User: Which surface of the target does this minibinder cover? The target is a HEPN domain-containing protein: MVERISKKEALIRAKDEFKRAEEELKAANILQEKEFYYKSIVSAYYTVYHAAKALLLIKCVDPKTHEGVERMFGLYYIKTGDFDTKIGKVIGRLRKMREEADYYPEIPFDREDSKEAIVLAREFLEKAKNIIKI

The starting binder is: QPPLSPESLRRLARYYERLQRALEQVEERSREAGLDAPLEVLEAELRLSADARTAVFRVRARQGDGEYDYFVVADDRDDDPYTRRIRLPPQ

Co-folded model of the target and the binder:
């Protein structure tokens, strides 16, 4: 038997994903206050990742990978004009900040780096909240 | 040394184009801020993922009276390179 994601199931999961995004933003702020700048940036990325995933679930799209979430968000929200392009590109920007750290772990991030990441993530989350209306 | 596939070589060419554009943007922003000094590249390093889908460049360069490391992240997911600058201490 082939099971599909129903609209009802997708909405339940979208609410859970968005709650997760809000929790990640709170964590990012706490980690910055505690001077864990890299971990703060990682949490800022996950804020945007989960918010984007929530929005995709509203359209019954359920990508299984981080790359899938980013690609499908571009297709279903940015190219359609349903989400502001400048704010939507934050997903890729925060992923690349994290990837820099993965490839150059010896080069630390500082407070200004985590501050930028948090500002971008907050802006994305606020836009997503206005669209999702949950 | 195993050769890169034609796909990987095309990706790599695109990544170098994005690096060039990112560095041109650095020079443009510097000029707009009143520093009309070109980047003098001292060295460049590339770290490439195993599937060649992500490239991270470290470019050490002198600009004006400062020396910097520029990190540029490019991949095949979008065409917007990410750049971060770190000022190096004086010698």
């Amino acid at each position: 038997m082939v099971e599909r994601i129903s609209k009802k199931e997708a909405l339940i999961r979208a609410k859970d994903e968005f709650k997760r995004a809000e929790e990640e933003l709170k964590a990012a702020n706490i980690l910055q206050e505690k001077e864990f700048y890299y971990k703060s940036i990682v949490s800022a990325y996950y804020t945007v990742y989960h918010a984007a995933k929530a929005l995709l679930l509203i359209k019954c799209v359920d990508p299984k990978t981080h790359e899938g979430v980013e690609r499908m968000f571009g297709l279903y929200y940015i190219k359609t004009g349903d989400f502001d392009t400048k704010i939507g590109k934050v997903i890729g920007r925060l992923r690349k900040m994290r990837e820099e750290a993965d490839y150059y772990p010896e080069i630390p991030f500082d407070r200004e780096d985590s501050k930028e990441a948090i500002v971008l993530a907050r802006e994305f989350l606020e836009k997503a909240k206005n669209i999702i209306k949950i | 040394q195993p050769p890169l596939s034609p796909e990987s070589l095309r990706r790599l060419a695109r990544y170098y184009e994005r690096l060039q554009r990112a560095l041109e943007q650095v020079e443009e922003r510097s000029r707009e801020a009143g520093l009309d000094a070109p980047l003098e590249v001292l060295e460049a390093e590339l770290r490439l993922s195993a599937d060649a889908r992500t490239a991270v460049f470290r470019v050490r360069a002198r600009q004006g009276d400062g020396e910097y490391d520029y990190f540029v992240v490019a991949d095949d997911r979008d065409d917007d390179p990410y750049t971060r600058r770190i000022r190096l201490p004086p010698q």

Advisor: Its strands and loops lie across charged helical surface, including target R95, K96 and E100, and an adjoining loop bearing Y104. All structures here, and every verdict on binding, come from computation rather than measurement.

User: Each step edits the current lead, initially that binder. Are R53H and V56I together likely to strengthen binding?

Advisor: No, they probably weaken it. Binder loop residue R53 forms a salt bridge with target E67, and V56 in strand 2 rests against target Y103 and Y104. The variant has no reliable pose, and either lost charge or added bulk could be responsible.

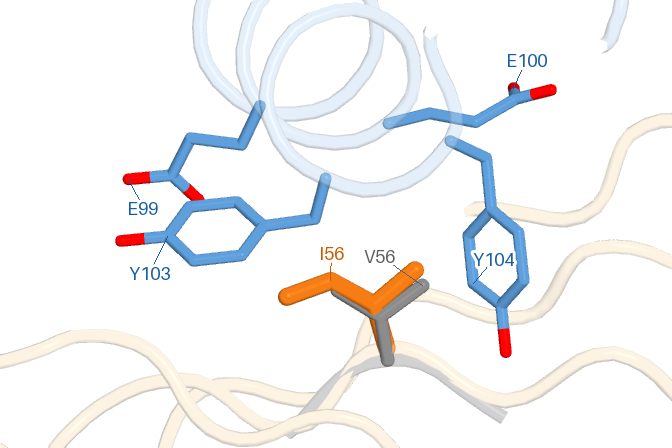
V56I near target E99, E100, Y103 and Y104, with the old side chain gray, the new one orange and target residues blue. The close-ups each come from a single predicted structure, whose polar contacts are dashed; a bond that most other predictions lack is treated as absent in the text.

User: Judge V73T: does binding drop?

Advisor: No, it is predicted to climb, making this the current lead. In strand 3, valine touches target K96 and E100, while threonine touches only K96. Its hydroxyl may suit these charged surroundings. Binder T54 gains contact with target Y103 and V56 with E100, although binder Y82 loses its hydrogen bond to E100.

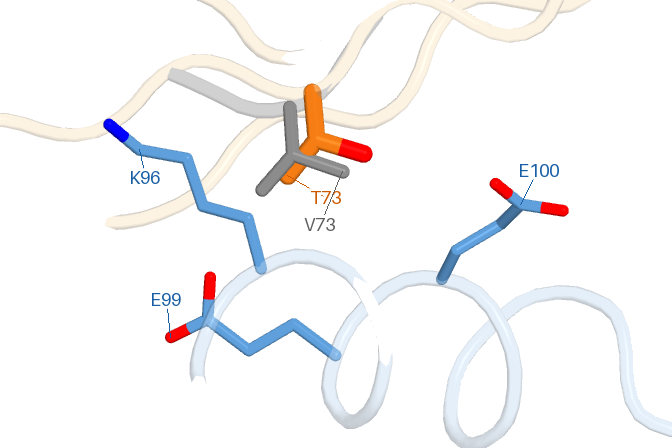
V73T near target K96, E99 and E100.

User: Suppose D69E and T73N go in. What happens?

Advisor: Predicted binding decreases sharply. Position 69, also in strand 3, makes no lasting contact either way, and asparagine still meets target K96. But the binder shifts, losing the R53 bridge to target E67. Threonine's branched shape may support the strand better, though neither replacement is isolated.

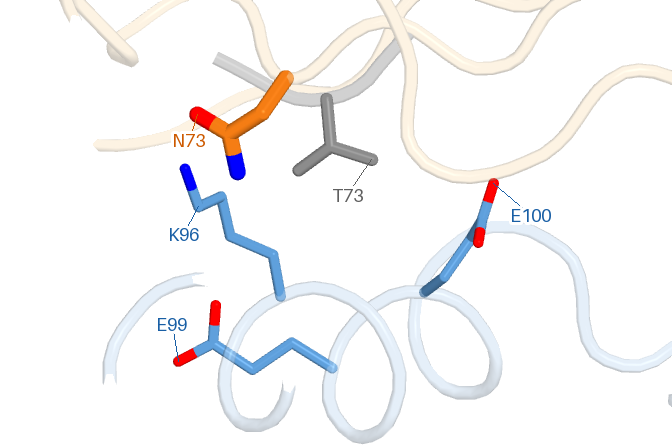
T73N near target K96, E99 and E100.

User: Describe the consequence of F71K with D78W.

Advisor: Decline, predicted to be steep. F71 in strand 3 lies against target E100, Y104 and I107, while loop residue D78 pairs with target R95 and K96. No dependable pose emerges, plausibly because one replacement puts charge in a largely nonpolar patch and the other removes two salt bridges.

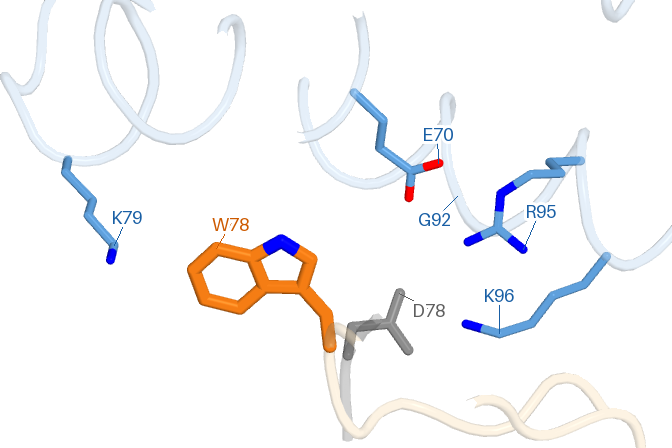
D78W near target E70, K79, G92, R95 and K96.

User: Is V56T with D80S harmful or helpful?

Advisor: Very harmful, the predictions say. Threonine adds polarity where valine meets target E100, Y103 and Y104. Serine removes the loop charge that pairs with target K89. Either might explain why the complex cannot be modelled confidently.

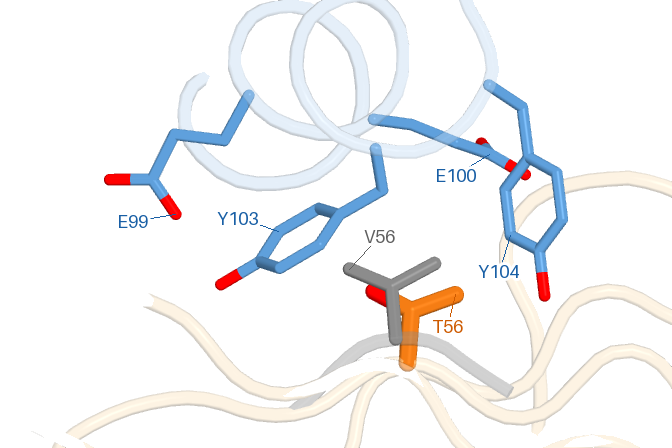
V56T near target E99, E100, Y103 and Y104.

User: Is R58E likely to strengthen binding?

Advisor: No, it probably weakens it greatly. This strand 2 position still touches target Y104, but binder E45, R47 and V56 each lose a packing contact. An acid may be unwelcome facing a target region that includes E100 and E106.

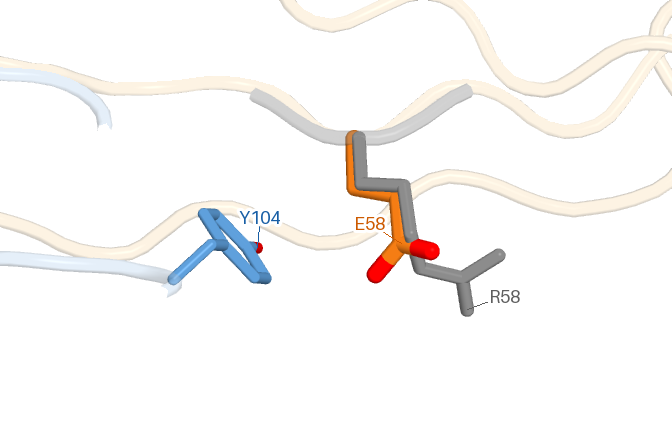
R58E beside target Y104.

User: Judge D75H: does binding drop?

Advisor: Yes, a large drop is predicted. The strand 3 aspartate forms a salt bridge with target R95, whereas histidine only grazes R95 and E67. That bridge appears to outweigh the aspartate's unfavorable closeness to target E99.

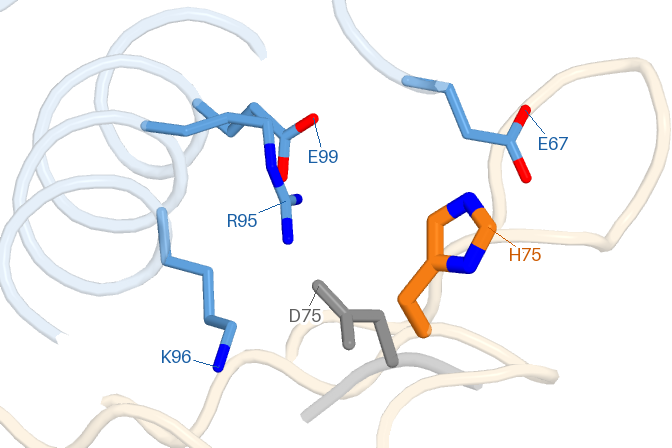
D75H near target E67, R95, K96 and E99.

User: What happens if I introduce R47E?

Advisor: Computed binding decreases steeply. From strand 1, arginine lies against target Y103 and Y104, hydrogen-bonds to the Y103 backbone and pairs with E106. The variant has no trustworthy pose. Glutamate presumably repels E106, and it cannot donate that hydrogen bond.

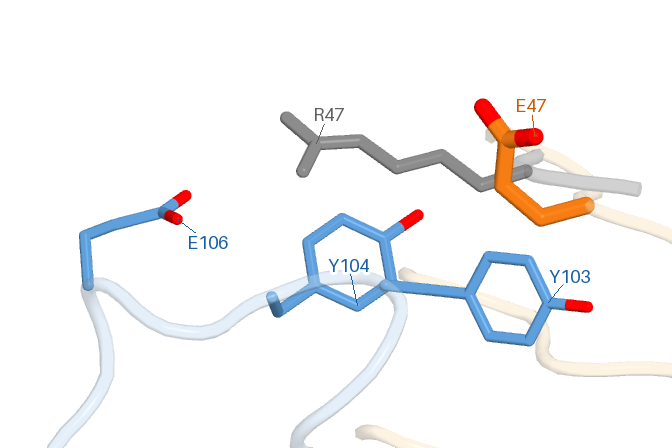
R47E near target Y103, Y104 and E106.

User: Give me a verdict on E45D.

Advisor: Decline, as modelled. Both acids hydrogen-bond to target Y104 from strand 1, but only glutamate also packs against it. The extra methylene seems to matter.

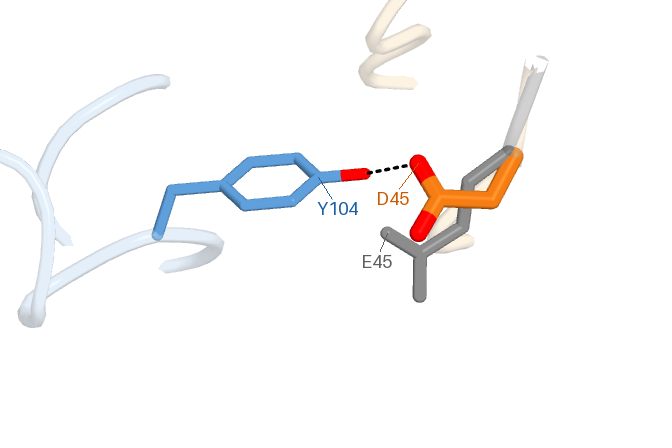
E45D beside target Y104.

User: Is D80V with Y82Q harmful or helpful?

Advisor: Predicted to be severely harmful. Valine cannot keep the salt bridge to target K89, and glutamine lacks the ring that strand 4 lays across target R93, K96 and M97. No convincing pose remains, and the two effects cannot be separated.

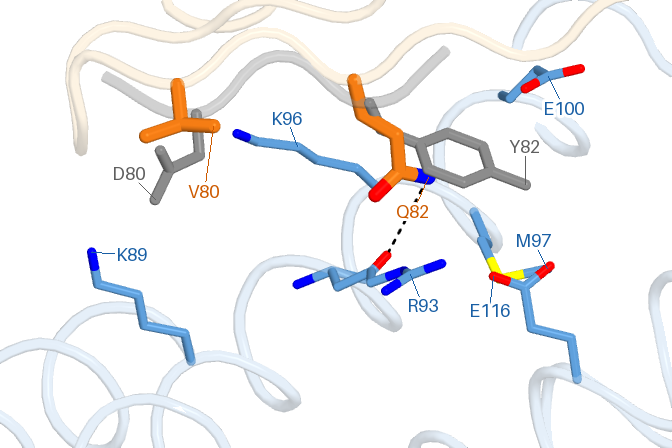
Y82Q and D80V near target K89, R93, K96, M97, E100 and E116.

User: Is D75T likely to strengthen binding?

Advisor: No, it probably weakens it, though less than histidine does. Threonine settles against target K96 but gives up the R95 salt bridge. Both replacements therefore suggest that the negative charge is useful here.

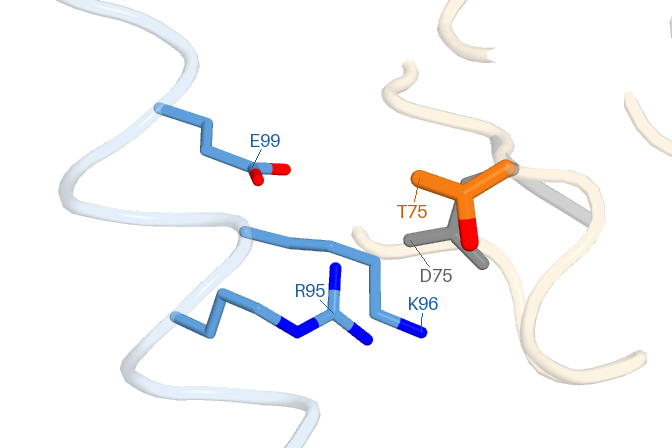
D75T near target R95, K96 and E99.

User: Judge F71S with D80P: does binding drop?

Advisor: Yes, it is expected to drop. Serine hydrogen-bonds to target E100 but no longer reaches Y104 or I107. Proline keeps the backbone hydrogen bond to target K96 but loses K89. The new polar contact apparently cannot repay these combined losses.

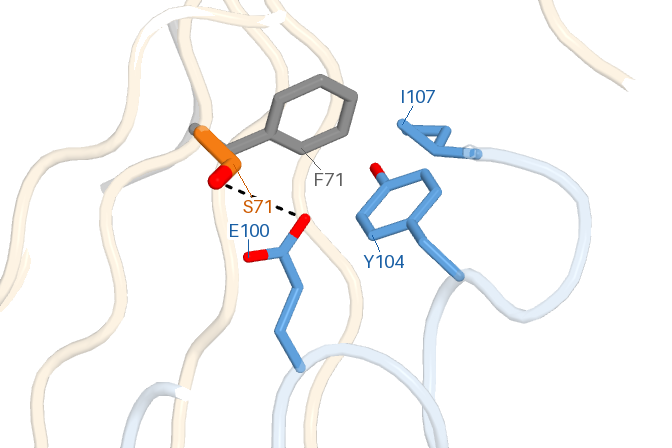
F71S near target E100, Y104 and I107.

User: Suppose I introduce F71L. What happens?

Advisor: Predicted binding increases, and this becomes the current lead. Leucine keeps phenylalanine's contacts with target E100, Y104 and I107. Binder S49, R58 and R84 gain packing against target Y103, I107 and D113, respectively, while V56 loses E100. A smaller nonpolar group may let its neighbors settle closer.

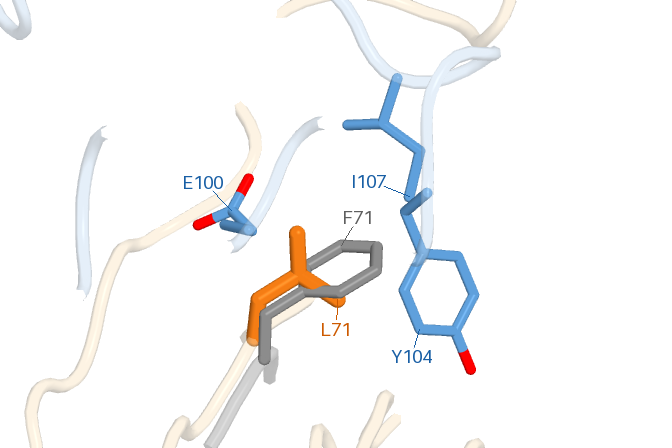
F71L near target E100, Y104 and I107.

User: Sum up T54I with I86V.

Advisor: Improvement, by prediction, so both join the current lead. In strand 2, isoleucine keeps threonine's contact with target Y103 and adds E99. Loop residue 86 still touches target I107, and binder V56 regains E100. Broader nonpolar coverage may help, but neither replacement can be credited alone.

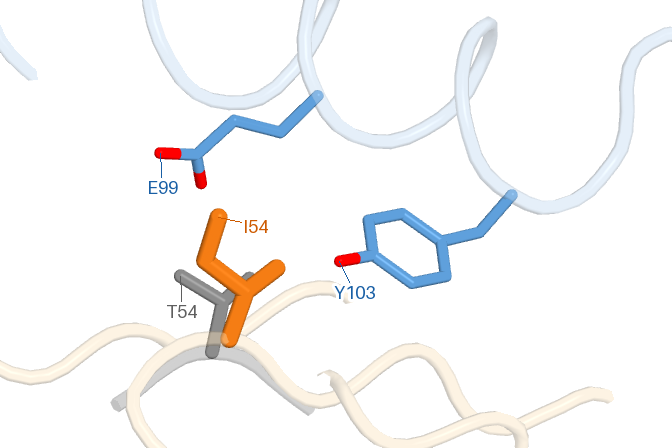
T54I near target E99 and Y103.

User: Is L35N harmful or helpful?

Advisor: Neither; the prediction is roughly neutral, and the lead is unchanged. Neither residue at this loop position makes steady contact with the target, which may explain the tolerance.

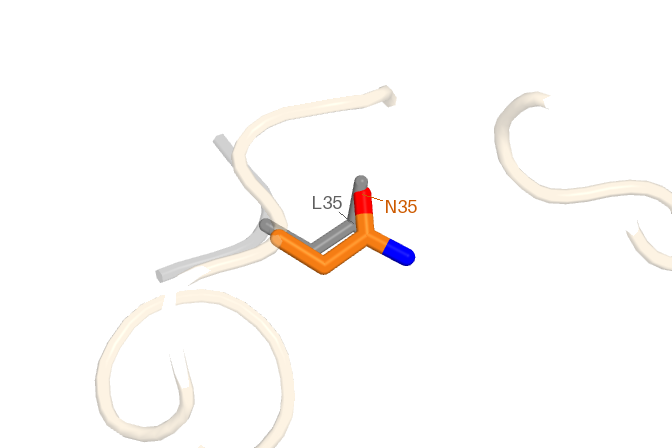
L35N, with no target residue close enough to draw.

User: Is Q20A likely to strengthen binding?

Advisor: No, it probably weakens it. Neither side chain has a stable target contact from helix 1, yet binder I54 and D75 lose packing on target E99, and V56 on E100. The effect seems indirect, and the contacts do not reveal its cause.

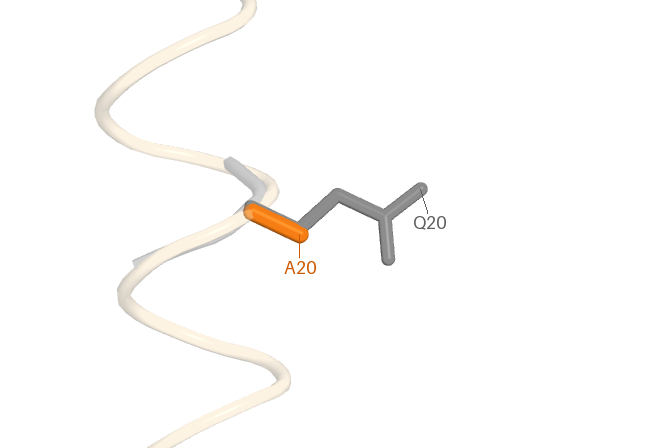
Q20A, with no target residue near enough to show.

User: Which design is best overall, and what does this target want?

Advisor: The lead carrying T54I, F71L, V73T and I86V, predicted to bind far better than the start, with a confidently modelled interface: QPPLSPESLRRLARYYERLQRALEQVEERSREAGLDAPLEVLEAELRLSADARIAVFRVRARQGDGEYDYLVTADDRDDDPYTRRVRLPPQ

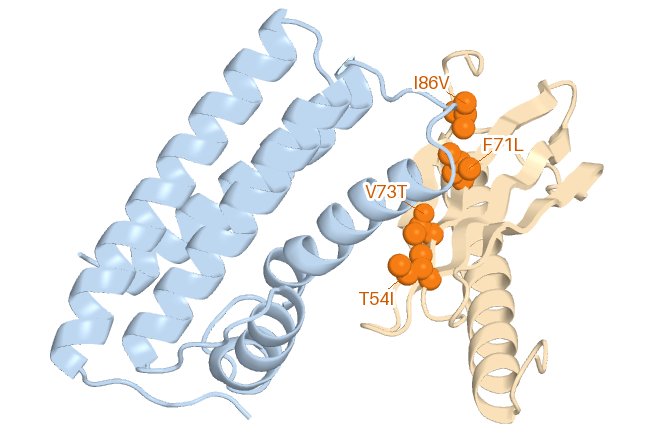
The final complex, with the target pale blue, the binder pale orange and side chains differing from the start as orange spheres.

The predictions favor nonpolar cover over target Y103, Y104 and I107, supplied by binder I54, V56, L71 and V86, with leucine preferred to phenylalanine at 71. Around the two tyrosines they favor long side chains, binder E45, R47 and R58. Against target K96, a small polar threonine at 73 does best.

They also favor matched charges: binder D75, D78 and D80 facing target R95, K96 and K89, and binder R47 facing E106. Binder Y82 covers target M97, and R84 pairs with target E100 and D113, although the evidence for 56, 78, 80 and 82 comes only from paired replacements, and 84 is untested.

The predictions argue against acids at binder 47 or 58, a shorter acid at 45, losing the charge at 75 and, less certainly, polar residues at 56 or 71. Even a position away from the interface, such as 20, cannot be assumed free to change.